User: A tryptophan sits on a strand of the Mastrevirus capsid protein, in a site built mostly from strands and loops. How do mutations affect a nanobody facing that site?

Target sequence: MSTRGKRIVTYKRDPERQKRQRKKKALGVSTWDDVARLAATPAISLRDRPSLQVAQFTWTQNKVPVVFNPGGTVYLMTMYPFGGSEAQRHANTTMTYKMSIGQEVQLDKAFYASCGMYYMQWWLVYDKASTGTLPATSTIFDTFYQNFPNTWTVARDVCHRFIVKRKWKTILTSNGVDISKPGQICAPAKQRVGVNKFFKKLGVKTEWKNSSTGDIGDIKSGALYLIGAPSHGVVCNVYGRFRVYFKSVGNQ

Starting nanobody: QVQLVESGGALVQPGGSLRLSCAASGFTVSNYEMRWYRQAPGKEREWVAFILQADGFTSYEDSVKGRFTISRDDARNTVYLQMNSLKPEDTAVYYCAKISYDPNRFVPISWGQGTQVTVSS

Structure prediction before any mutation:
């Protein structure tokens, strides 16, 4: 506010502190290659202001789709290894602001011959007190109606820990025609559905350990999960590509 | 410090059974998708089965469905592959794998050393 007009900022640039910070980004990173990458990302002459970094990833690395089981499946989204690239964190504190999701959601072929309407219930969940392990959905939600995940709410004893940032559905249908078999007449059904989402203002703060893997075990606190639960005991297979937009907060 | 040590590979007759173990250290197996792969001589390494993080949902390659079962013991930090009704085409080196979805695409799979399974009459 009015402190913005002061010429003498509280923390003037300390050459030794900034040298140590850049040395930590270059040398506190795990390798000389990390130092070279930070040096090759030149301090653009206006780097005094933070800029959004983008981590992009794809779920189908080994040609096997990501499976969502009826009990619900949890996936970590805040995966920022330490390093010098745009997709890598440069500090041990990050803020995640935005996320784009491009998905193909498919009813598993075992359910094509069933006539029904189904949905995939989706959540983005902020875990403010992550423990280095991924929680089960039954730890997060009251799952009383196991077949109706739209009814699941954050369990009262953990509602201060788990914050639902976003919630949406993907509707799937099957008309009883098994289109995986030869000679089937293809009737209209939503056995495969494309989904595109973009979320802003997620506000996820992550504190990281000094290790460099970027996985859940590397997080001290503050994780973002993508959670999906299919209705009515079905299984869904998902192909997906994601961009997660974050900032490295320049502290030690 | 991630380490995967497979064991239990042996010579067995067709129709026999075998249980493979994968002892993991340096990470918690329930946080990761864990897989079994196999590689026959002169062939590419191929996926066999996986077990998902947290709740332990499993899936299998079509040629092993109904014969193989992947499981894990979270208290012992160990993944298993129970192989029943073994066939000569199951002969391979079997590998345990830890799967990471890393946006930088560095080391998405951590491998063990493998254990030899031989099925011959």
């Amino acid at each position: 506010m009015s402190t913005r007009g002061k010429r003498i900022v509280t923390y003037k640039r300390d050459p030794e502190r900034q040298k140590r910070q850049r040395k930590k980004k270059a040398l506190g990173v795990s390798t000389w290659d990390d130092v070279a990458r930070l040096a090759a990302t030149p301090a653009i002459s206006l780097r005094d202001r933070p800029s959004l970094q983008v981590a992009q990833f794809t779920w189908t690395q080994n040609k096997v789709p990501v499976v969502f089981n009826p009990g619900g499946t949890v996936y970590l989204m805040t995966m920022y290894p330490f390093g010098g690239s745009e997709a890598q964190r440069h500090a041990n504190t990050t803020m995640t602001y935005k996320m784009s999701i491009g998905q193909e959601v498919q009813l598993d072929k075992a359910f094509y011959a069933s006539c029904g309407m189904y949905y995939m219930q989706w959540w983005l969940v902020y875990d403010k007190a992550s423990t280095g392990t991924l929680p089960a959905t039954s730890t997060i939600f009251d799952t009383f109606y196991q077949n109706f995940p739209n009814t699941w709410t954050v369990a009262r004893d953990v509602c201060h820990r788990f914050i639902v940032k976003r919630k949406w559905k993907t509707i799937l249908t099957s008309n009883g025609v098994d289109i995986s078999k030869p000679g089937q007449i293809c009737a209209p059904a939503k056995q495969r559905v494309g989904v595109n989402k973009f979320f802003k203002k997620l506000g996820v703060k992550t504190e990281w350990k000094n290790s460099s893997t970027g996985d859940i075990g590397d997080i001290k606190s503050g994780a973002l999960y993508l959670i999906g639960a299919p209705s009515h005991g079905v299984v869904c297979n998902v192909y997906g590509r994601f961009r997660v937009y974050f900032k490295s907060v320049g502290n030690q | 410090q991630v380490q995967l040590v497979e064991s239990g590979g042996a010579l067995v007759q067709p129709g026999g059974s075998l249980r493979l173990s994968c002892a993991a250290s340096g990470f918690t197996v329930s946080n990761y998708e864990m897989r079994w792969y196999r590689q026959a001589p002169g062939k590419e390494r191929e996926w066999v089965a996986f077990i998902l993080q947290a709740d332990g949902f499993t899936s299998y390659e079509d040629s092993v469905k109904g014969r193989f079962t992947i499981s894990r013991d979270d208290a012992r930090n160990t993944v298993y592959l129970q192989m029943n009704s073994l066939k000569p085409e199951d002969t391979a080196v079997y590998y345990c794998a830890k799967i990471s979805y890393d946006p930088n695409r560095f080391v998405p799979i951590s491998w063990g050393q493998g254990t030899q399974v031989t099925v011959s009459s």

Expert: The structures are modelled and every outcome is a prediction drawn from them, so nothing is measured. Numbering runs sequentially along each chain, without an antibody scheme. Each design is built on and compared with the reference, meaning the best design so far.

User: In the binder's CDR2 loop, Asp55 hydrogen-bonds to target Asn69, and Phe57 lies against the same residue. Evaluate Asp55 to Asn with Phe57 to Tyr.

Expert: This design probably underperforms the reference. Its placement is uncertain, so new contacts are unknown. Replacing a carboxylate with a neutral amide could weaken the hydrogen bond, but the two mutations cannot be separated here.

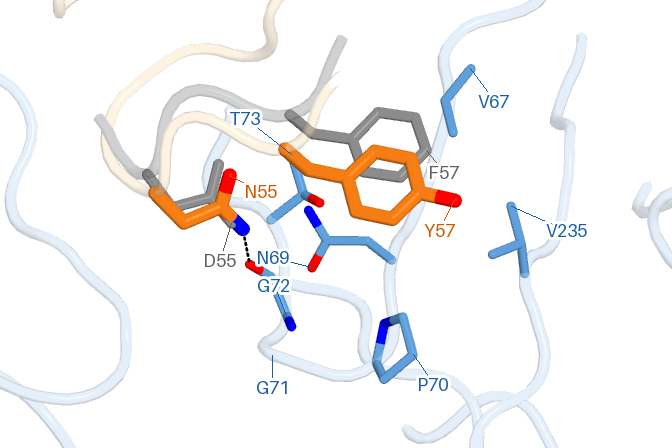
Asp55 to Asn and Phe57 to Tyr near target Asn69 and Pro70, with old side chains gray, new ones orange and target residues blue. Only one of the repeated predictions is pictured each time, with dashes for its possible hydrogen bonds; the text goes by what most predictions agree on, which may be fewer bonds.

User: Could Asp55 to Tyr alone, replacing that partner of target Asn69, cost the binder some grip?

Expert: Yes, the predicted grip loosens greatly, and no reliable pose emerges. A short acid probably suits the target's amide better than a long, neutral ring does.

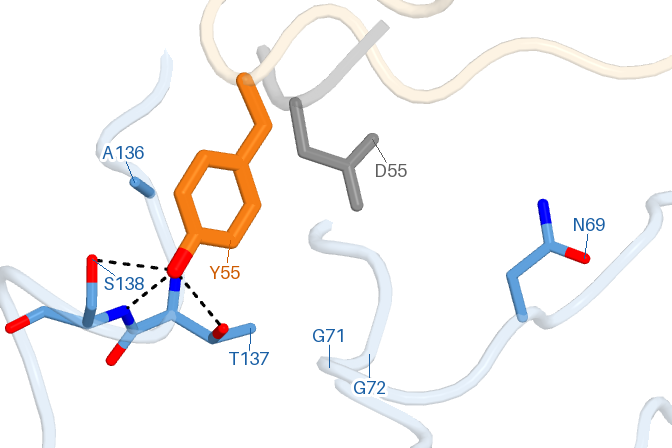
Asp55 to Tyr near target Asn69, Gly71 and Ala136.

User: Binder Tyr32 in CDR1 touches and hydrogen-bonds to target Asp215. Binder Gln53 in CDR2 bonds to the backbone of target Val74 and meets Tyr75 and Leu134. Which way do Tyr32 to Arg and Gln53 to His shift affinity?

Expert: Downward; affinity likely drops sharply. Arginine could in principle pair with aspartate, but there is no dependable structure to show it. Either mutation may disrupt a hydrogen bond that needs a particular reach.

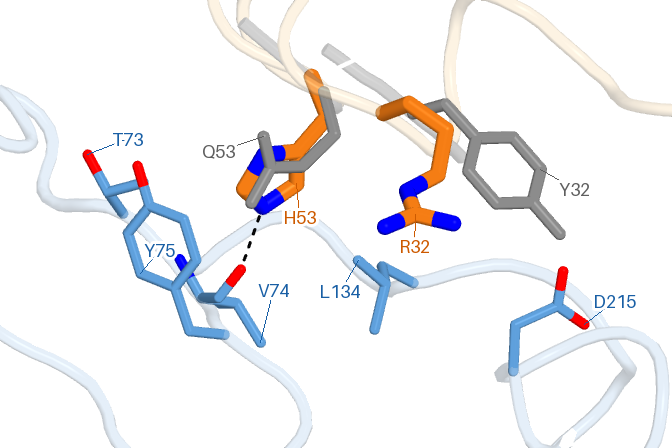
Tyr32 to Arg and Gln53 to His near target Val74, Leu134 and Asp215.

User: Binder Ala54 grazes target Leu134, Pro135 and Ala136, while Asn104 in CDR3 rests on target Gln88. Does Ala54 to Phe with Asn104 to Leu favour binding or disfavour it?

Expert: It strongly disfavours it, by prediction, and leaves the pose unresolved. Phenylalanine may crowd the target loop, or leucine may suit its polar surroundings poorly.

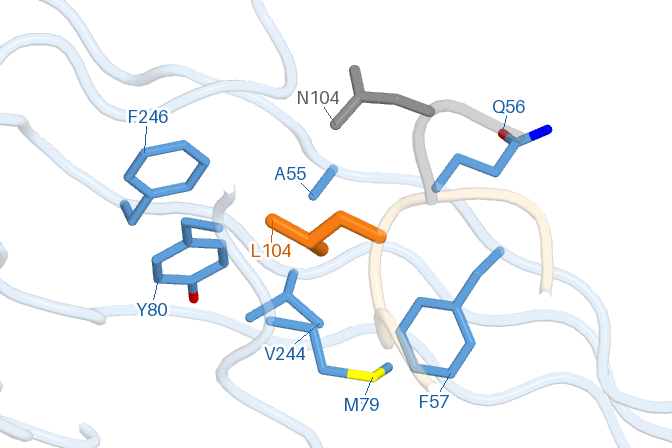
Asn104 to Leu, laid onto the earlier design's pose, near target Gln56, Phe57 and Met79.

User: Binder Leu52 contacts target Val67, and binder Tyr101 lies against target Trp59 and Met79. Is the design with Leu52 to Ala and Tyr101 to Arg predicted to be the better binder?

Expert: No, it is predicted to be far worse, with no settled placement. One mutation shrinks a hydrophobic side chain and the other brings charge to a nonpolar patch, so either could be responsible.

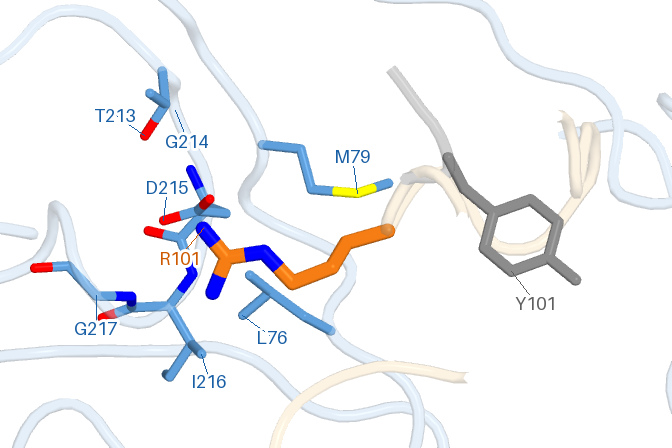
Tyr101 to Arg, laid onto the earlier design's pose, near target Met79 and Asp215.

User: Asp102 in CDR3 only brushes target Pro81. What's the verdict on Asp102 to Pro?

Expert: Favourable: predicted binding improves, and this becomes the reference. The proline makes just a light contact with target Phe57, but the binder shifts. Its Asn104 now hydrogen-bonds to the backbone of target Gln56 through both backbone and side chain, and touches target Ala87. Proline restricts backbone rotation, so it may hold CDR3 in a shape suited to that strand.

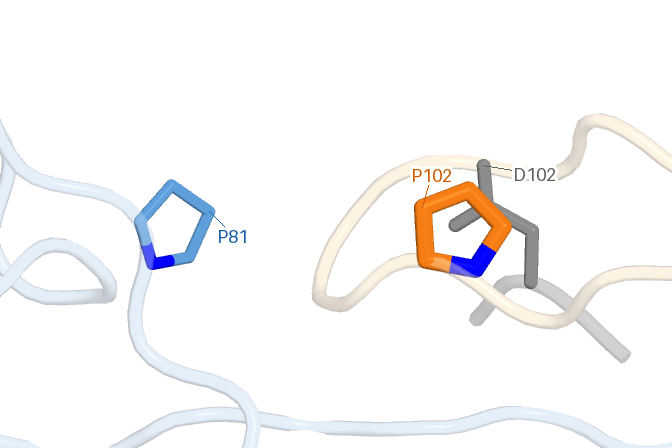
Asp102 to Pro beside target Pro81.

User: Binder Phe57 now rests on target Asn69 and Pro70, while binder Ile109 has no lasting target contact. Evaluate Phe57 to Asn with Ile109 to Phe.

Expert: It probably underperforms the reference by a wide margin, and its contacts cannot be assigned. Losing a flat ring against the target's proline is a plausible cost, though added bulk at binder position 109 might also disturb CDR3.

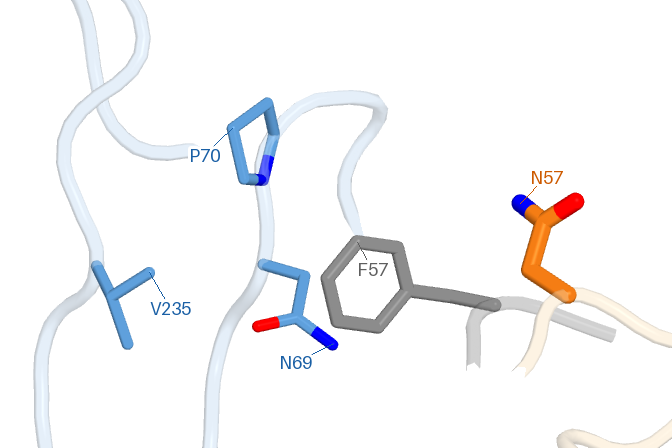
Phe57 to Asn near target Asn69, Pro70 and Val235.

User: Binder Tyr101 currently meets target Trp59 and Val66. Could Tyr101 to Leu cost some grip?

Expert: Yes, the modelled grip loosens. Leucine touches target Val66 and Tyr75 in a shifted pose. Binder Asn31 gains contact with target Thr133, and binder Asp62 forms a salt bridge with target Lys109, but binder Asn104 loses its hydrogen bonds to target Gln56. Tyrosine may therefore help position CDR3 against the strand.

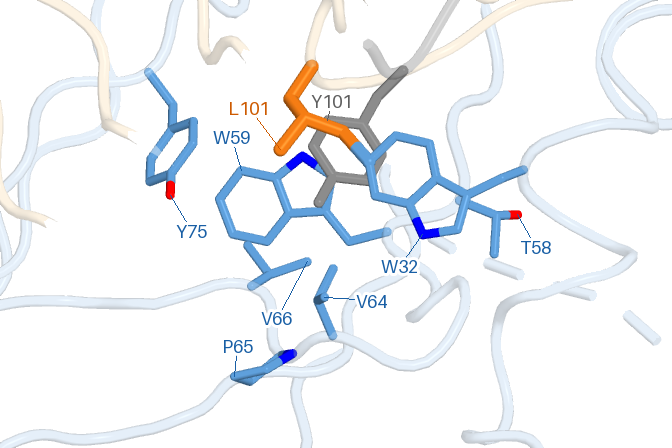
Tyr101 to Leu near target Trp59, Val66 and Tyr75.

User: Asn31 in CDR1 hydrogen-bonds to the backbone of target Gly132 and Leu134 and touches Ile216. Binder Val107 has no persistent partner. Predict how Asn31 to Leu with Val107 to Trp shifts affinity.

Expert: Downward; affinity likely falls steeply, and no trustworthy pose results. Leucine cannot make the amide's hydrogen bonds, a likely cost, although the bulky tryptophan may contribute.

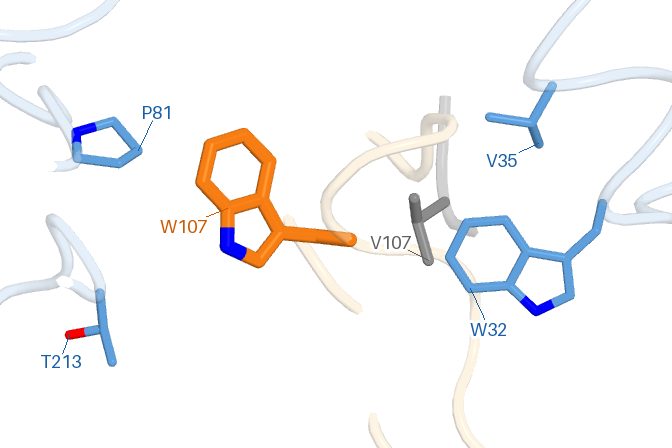
Val107 to Trp, laid onto the earlier design's pose, near target Trp32, Val35 and Pro81.

User: Binder Asn104 bonds to target Gln56 and touches Ala87, while binder Val107 remains unengaged. Does Asn104 to Gly with Val107 to Ile favour binding or disfavour it?

Expert: It is predicted to favour it, and both mutations join the reference. The pose moves, and Gly104 makes backbone-to-backbone hydrogen bonds with target Gln56 and Thr58, also bonding to the Thr58 side chain. Ile107 lies against target Trp59 and Gln61, and its backbone bonds to the latter. Glycine may let the loop approach the strand while isoleucine adds nonpolar surface, but neither can be credited alone.

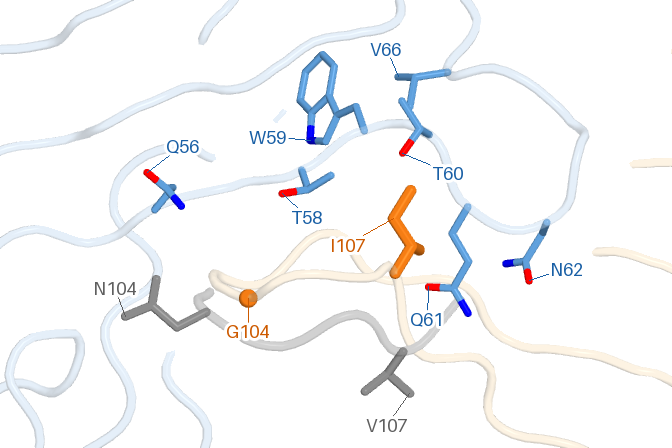
Asn104 to Gly and Val107 to Ile near target Gln56, Thr58, Trp59 and Gln61.

User: Binder Arg35 leans on target Val64, and binder Phe106 on target Gln61. What's the verdict on Arg35 to Phe with Phe106 to Leu?

Expert: Unfavourable, with much weaker binding expected. Phe35 still reaches target Val64, but Leu106 finds no stable contact. Binder Glu33 gains a hydrogen bond to target Tyr75, and binder Phe57 trades target Pro70 for Val67. Binder Leu52 and Pro103 lose target Asn69 and Phe57, respectively. The cost may lie in this scattered repacking.

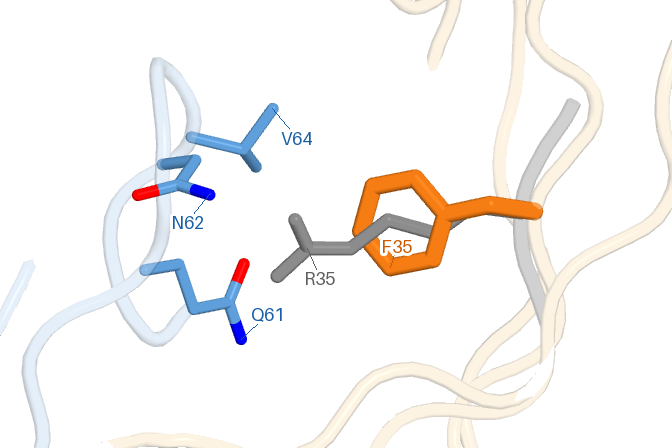
Arg35 to Phe near target Gln61, Asn62 and Val64.

User: Binder Tyr101 now sits against target Val66 and Tyr75, and binder Pro108 skims target Gln61. Evaluate Tyr101 to Leu with Pro108 to Tyr.

Expert: It probably falls far short of the reference. Leu101 meets target Trp59 and Tyr75, Tyr108 stays disengaged, and binder Gly104 loses its bond to the side chain of target Thr58. Leucine at 101 again accompanies lost bonding along the strand, though removing the proline may also loosen the loop.

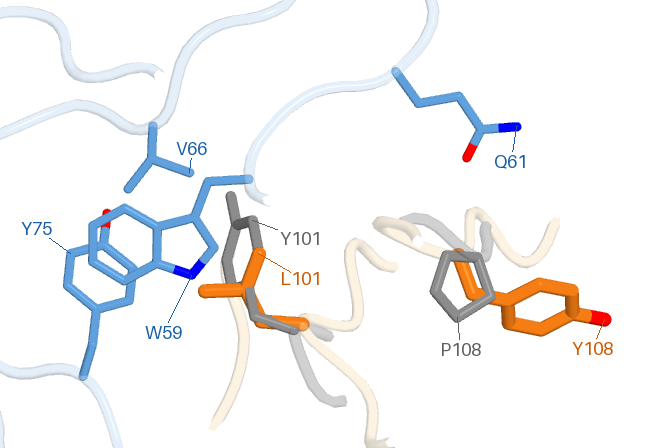
Tyr101 to Leu and Pro108 to Tyr near target Trp59, Gln61, Val66 and Tyr75.

User: Binder Phe57 covers target Asn69, Pro70 and Val235, and binder Phe106 touches target Gln61. Could Phe57 to Tyr with Phe106 to Gly cost some grip?

Expert: No, the predicted grip tightens, and both mutations carry forward. Tyr57 keeps a ring against target Asn69 and Pro70, while Gly106 merely grazes target Thr58. These contacts do not explain the gain. Still, tyrosine is tolerated here, suggesting that Asp55 to Asn was the liability in their earlier pairing.

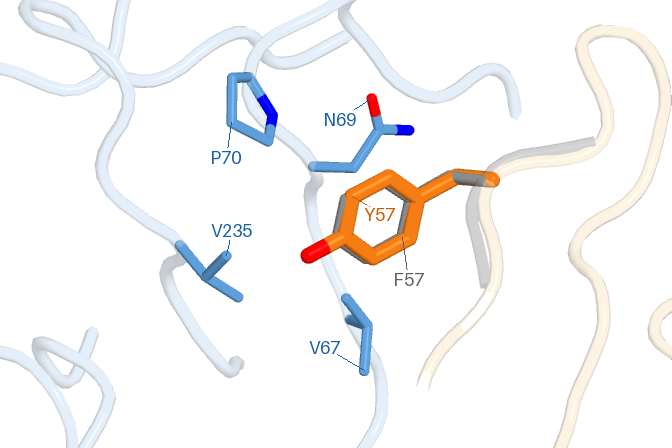
Phe57 to Tyr near target Asn69, Pro70 and Val235.

User: Binder Asn31 bonds to the backbone of target Gly132 and Leu134 and contacts Thr133 and Ile216. Binder Ala54 nestles against target Leu134 and Ala136. Which way do Asn31 to Ser and Ala54 to Tyr move affinity?

Expert: Downward; a large drop is likely, and the placement is uncertain. Serine may be too short to bridge those backbone groups, and tyrosine too large for the space alanine fills.

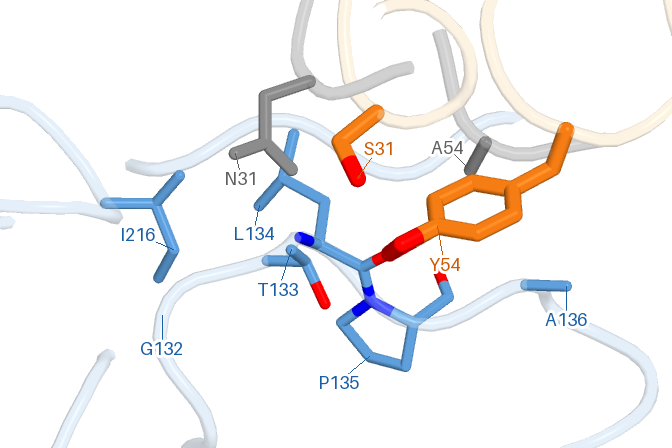
Asn31 to Ser and Ala54 to Tyr near target Gly132, Leu134 and Ala136.

User: Binder Tyr101 contacts target Val66 and Tyr75, and binder Pro103 sits among target Ala55, Phe57 and Met79. Does Tyr101 to Phe with Pro103 to Tyr favour binding or disfavour it?

Expert: It heavily disfavours predicted binding. The binder repositions, with Phe101 against target Phe57 and Tyr75, and Tyr103 against target Phe57, Met79 and Pro81. The larger residue at 103 may displace the loop, though the missing hydroxyl at 101 could matter too.

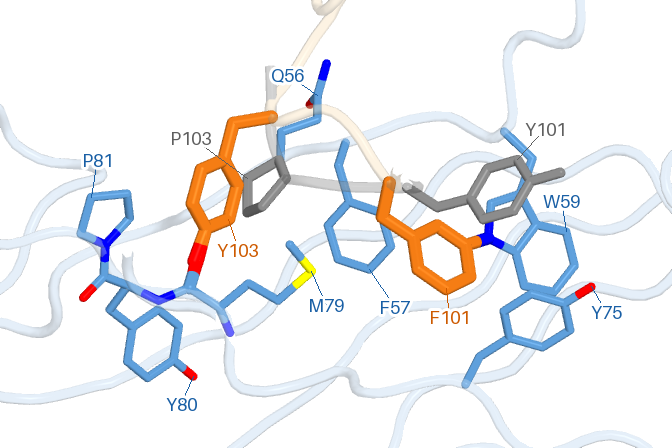
Tyr101 to Phe and Pro103 to Tyr near target Phe57, Tyr75 and Met79.

User: Is Pro103 to Phe alone, at that patch of target Ala55, Phe57 and Met79, predicted to give the better binder?

Expert: No, it is predicted to be much worse. Phenylalanine touches target Ala55, Gln56 and Phe57 but misses Met79. Hydrophobicity alone seems insufficient: proline's compact ring and constrained backbone probably fit this patch better than either aromatic.

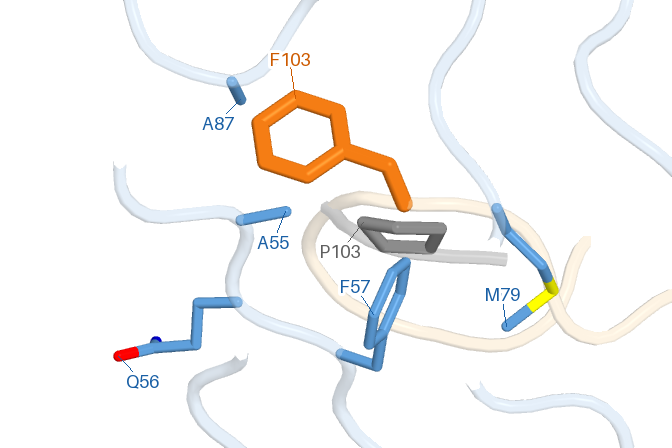
Pro103 to Phe near target Ala55, Gln56, Phe57 and Met79.

User: Phe50 in CDR2 spans target Val64 and Val67, while binder Pro102 lightly touches target Phe57 and Met79. Is the design with Phe50 to Val and Pro102 to Thr expected to bind better?

Expert: No, it is expected to bind far worse. The pose shifts, Val50 holds no contact, and binder Leu52 loses target Val67. Binder Thr102, Gln53 and Tyr101 pick up target Pro81, Tyr75 and Met79, respectively. Lost packing on the valines, a less constrained CDR3, or both may outweigh those additions.

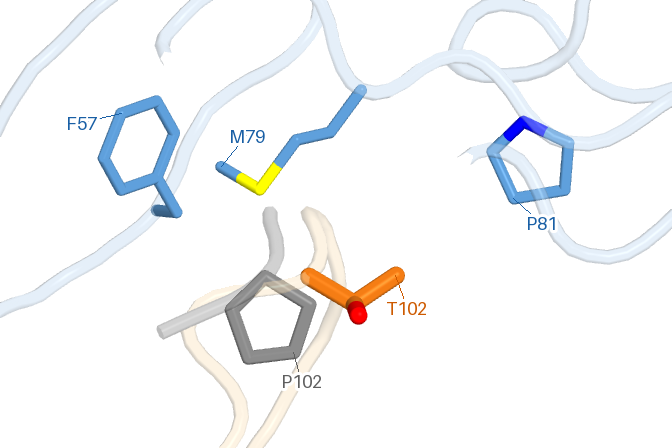
Pro102 to Thr near target Phe57, Met79 and Pro81.

User: Which design is best overall?

Expert: The one carrying Phe57 to Tyr, Asp102 to Pro, Asn104 to Gly, Phe106 to Gly and Val107 to Ile. It is predicted to bind far better than the start, with a confidently modelled interface.

Its sequence: QVQLVESGGALVQPGGSLRLSCAASGFTVSNYEMRWYRQAPGKEREWVAFILQADGYTSYEDSVKGRFTISRDDARNTVYLQMNSLKPEDTAVYYCAKISYPPGRGIPISWGQGTQVTVSS

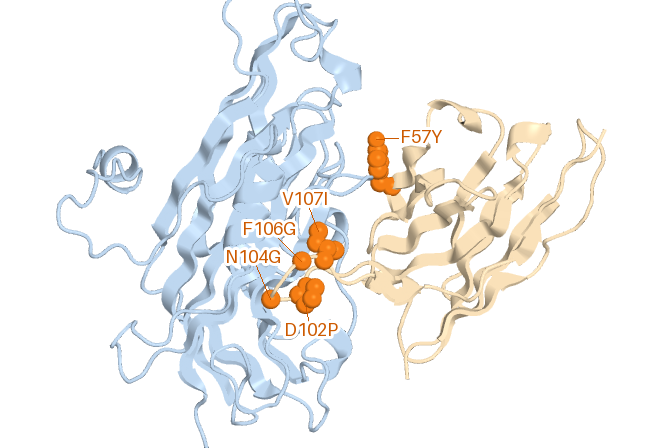
The whole final complex, with the target pale blue, the binder pale orange and side chains that differ from the start as orange spheres.

User: What does this target want from a binder?

Expert: The predictions favour polar anchors alongside hydrophobic packing. Binder Asn31 and Gln53 offer amides to the target backbone, Tyr32 bonds to target Asp215, and aspartate is preferred at binder position 55. Binder Arg35, Trp47, Phe50 and Leu52 cover target Val64 and Val67, while an aromatic at binder position 57 lies against target Asn69 and Pro70.

In CDR3, they favour Tyr101 against target Val66 and Tyr75, prolines at 102 and 103, and Gly104 presenting its backbone to target Gln56 and Thr58. Among the retained mutations, only Pro102 has an isolated benefit.

They argue against tyrosine at binder position 55, leucine at 101 and aromatics at 103. Less certainly, because those mutations come in pairs, they also discourage bulk at 54 and replacing the polar anchors.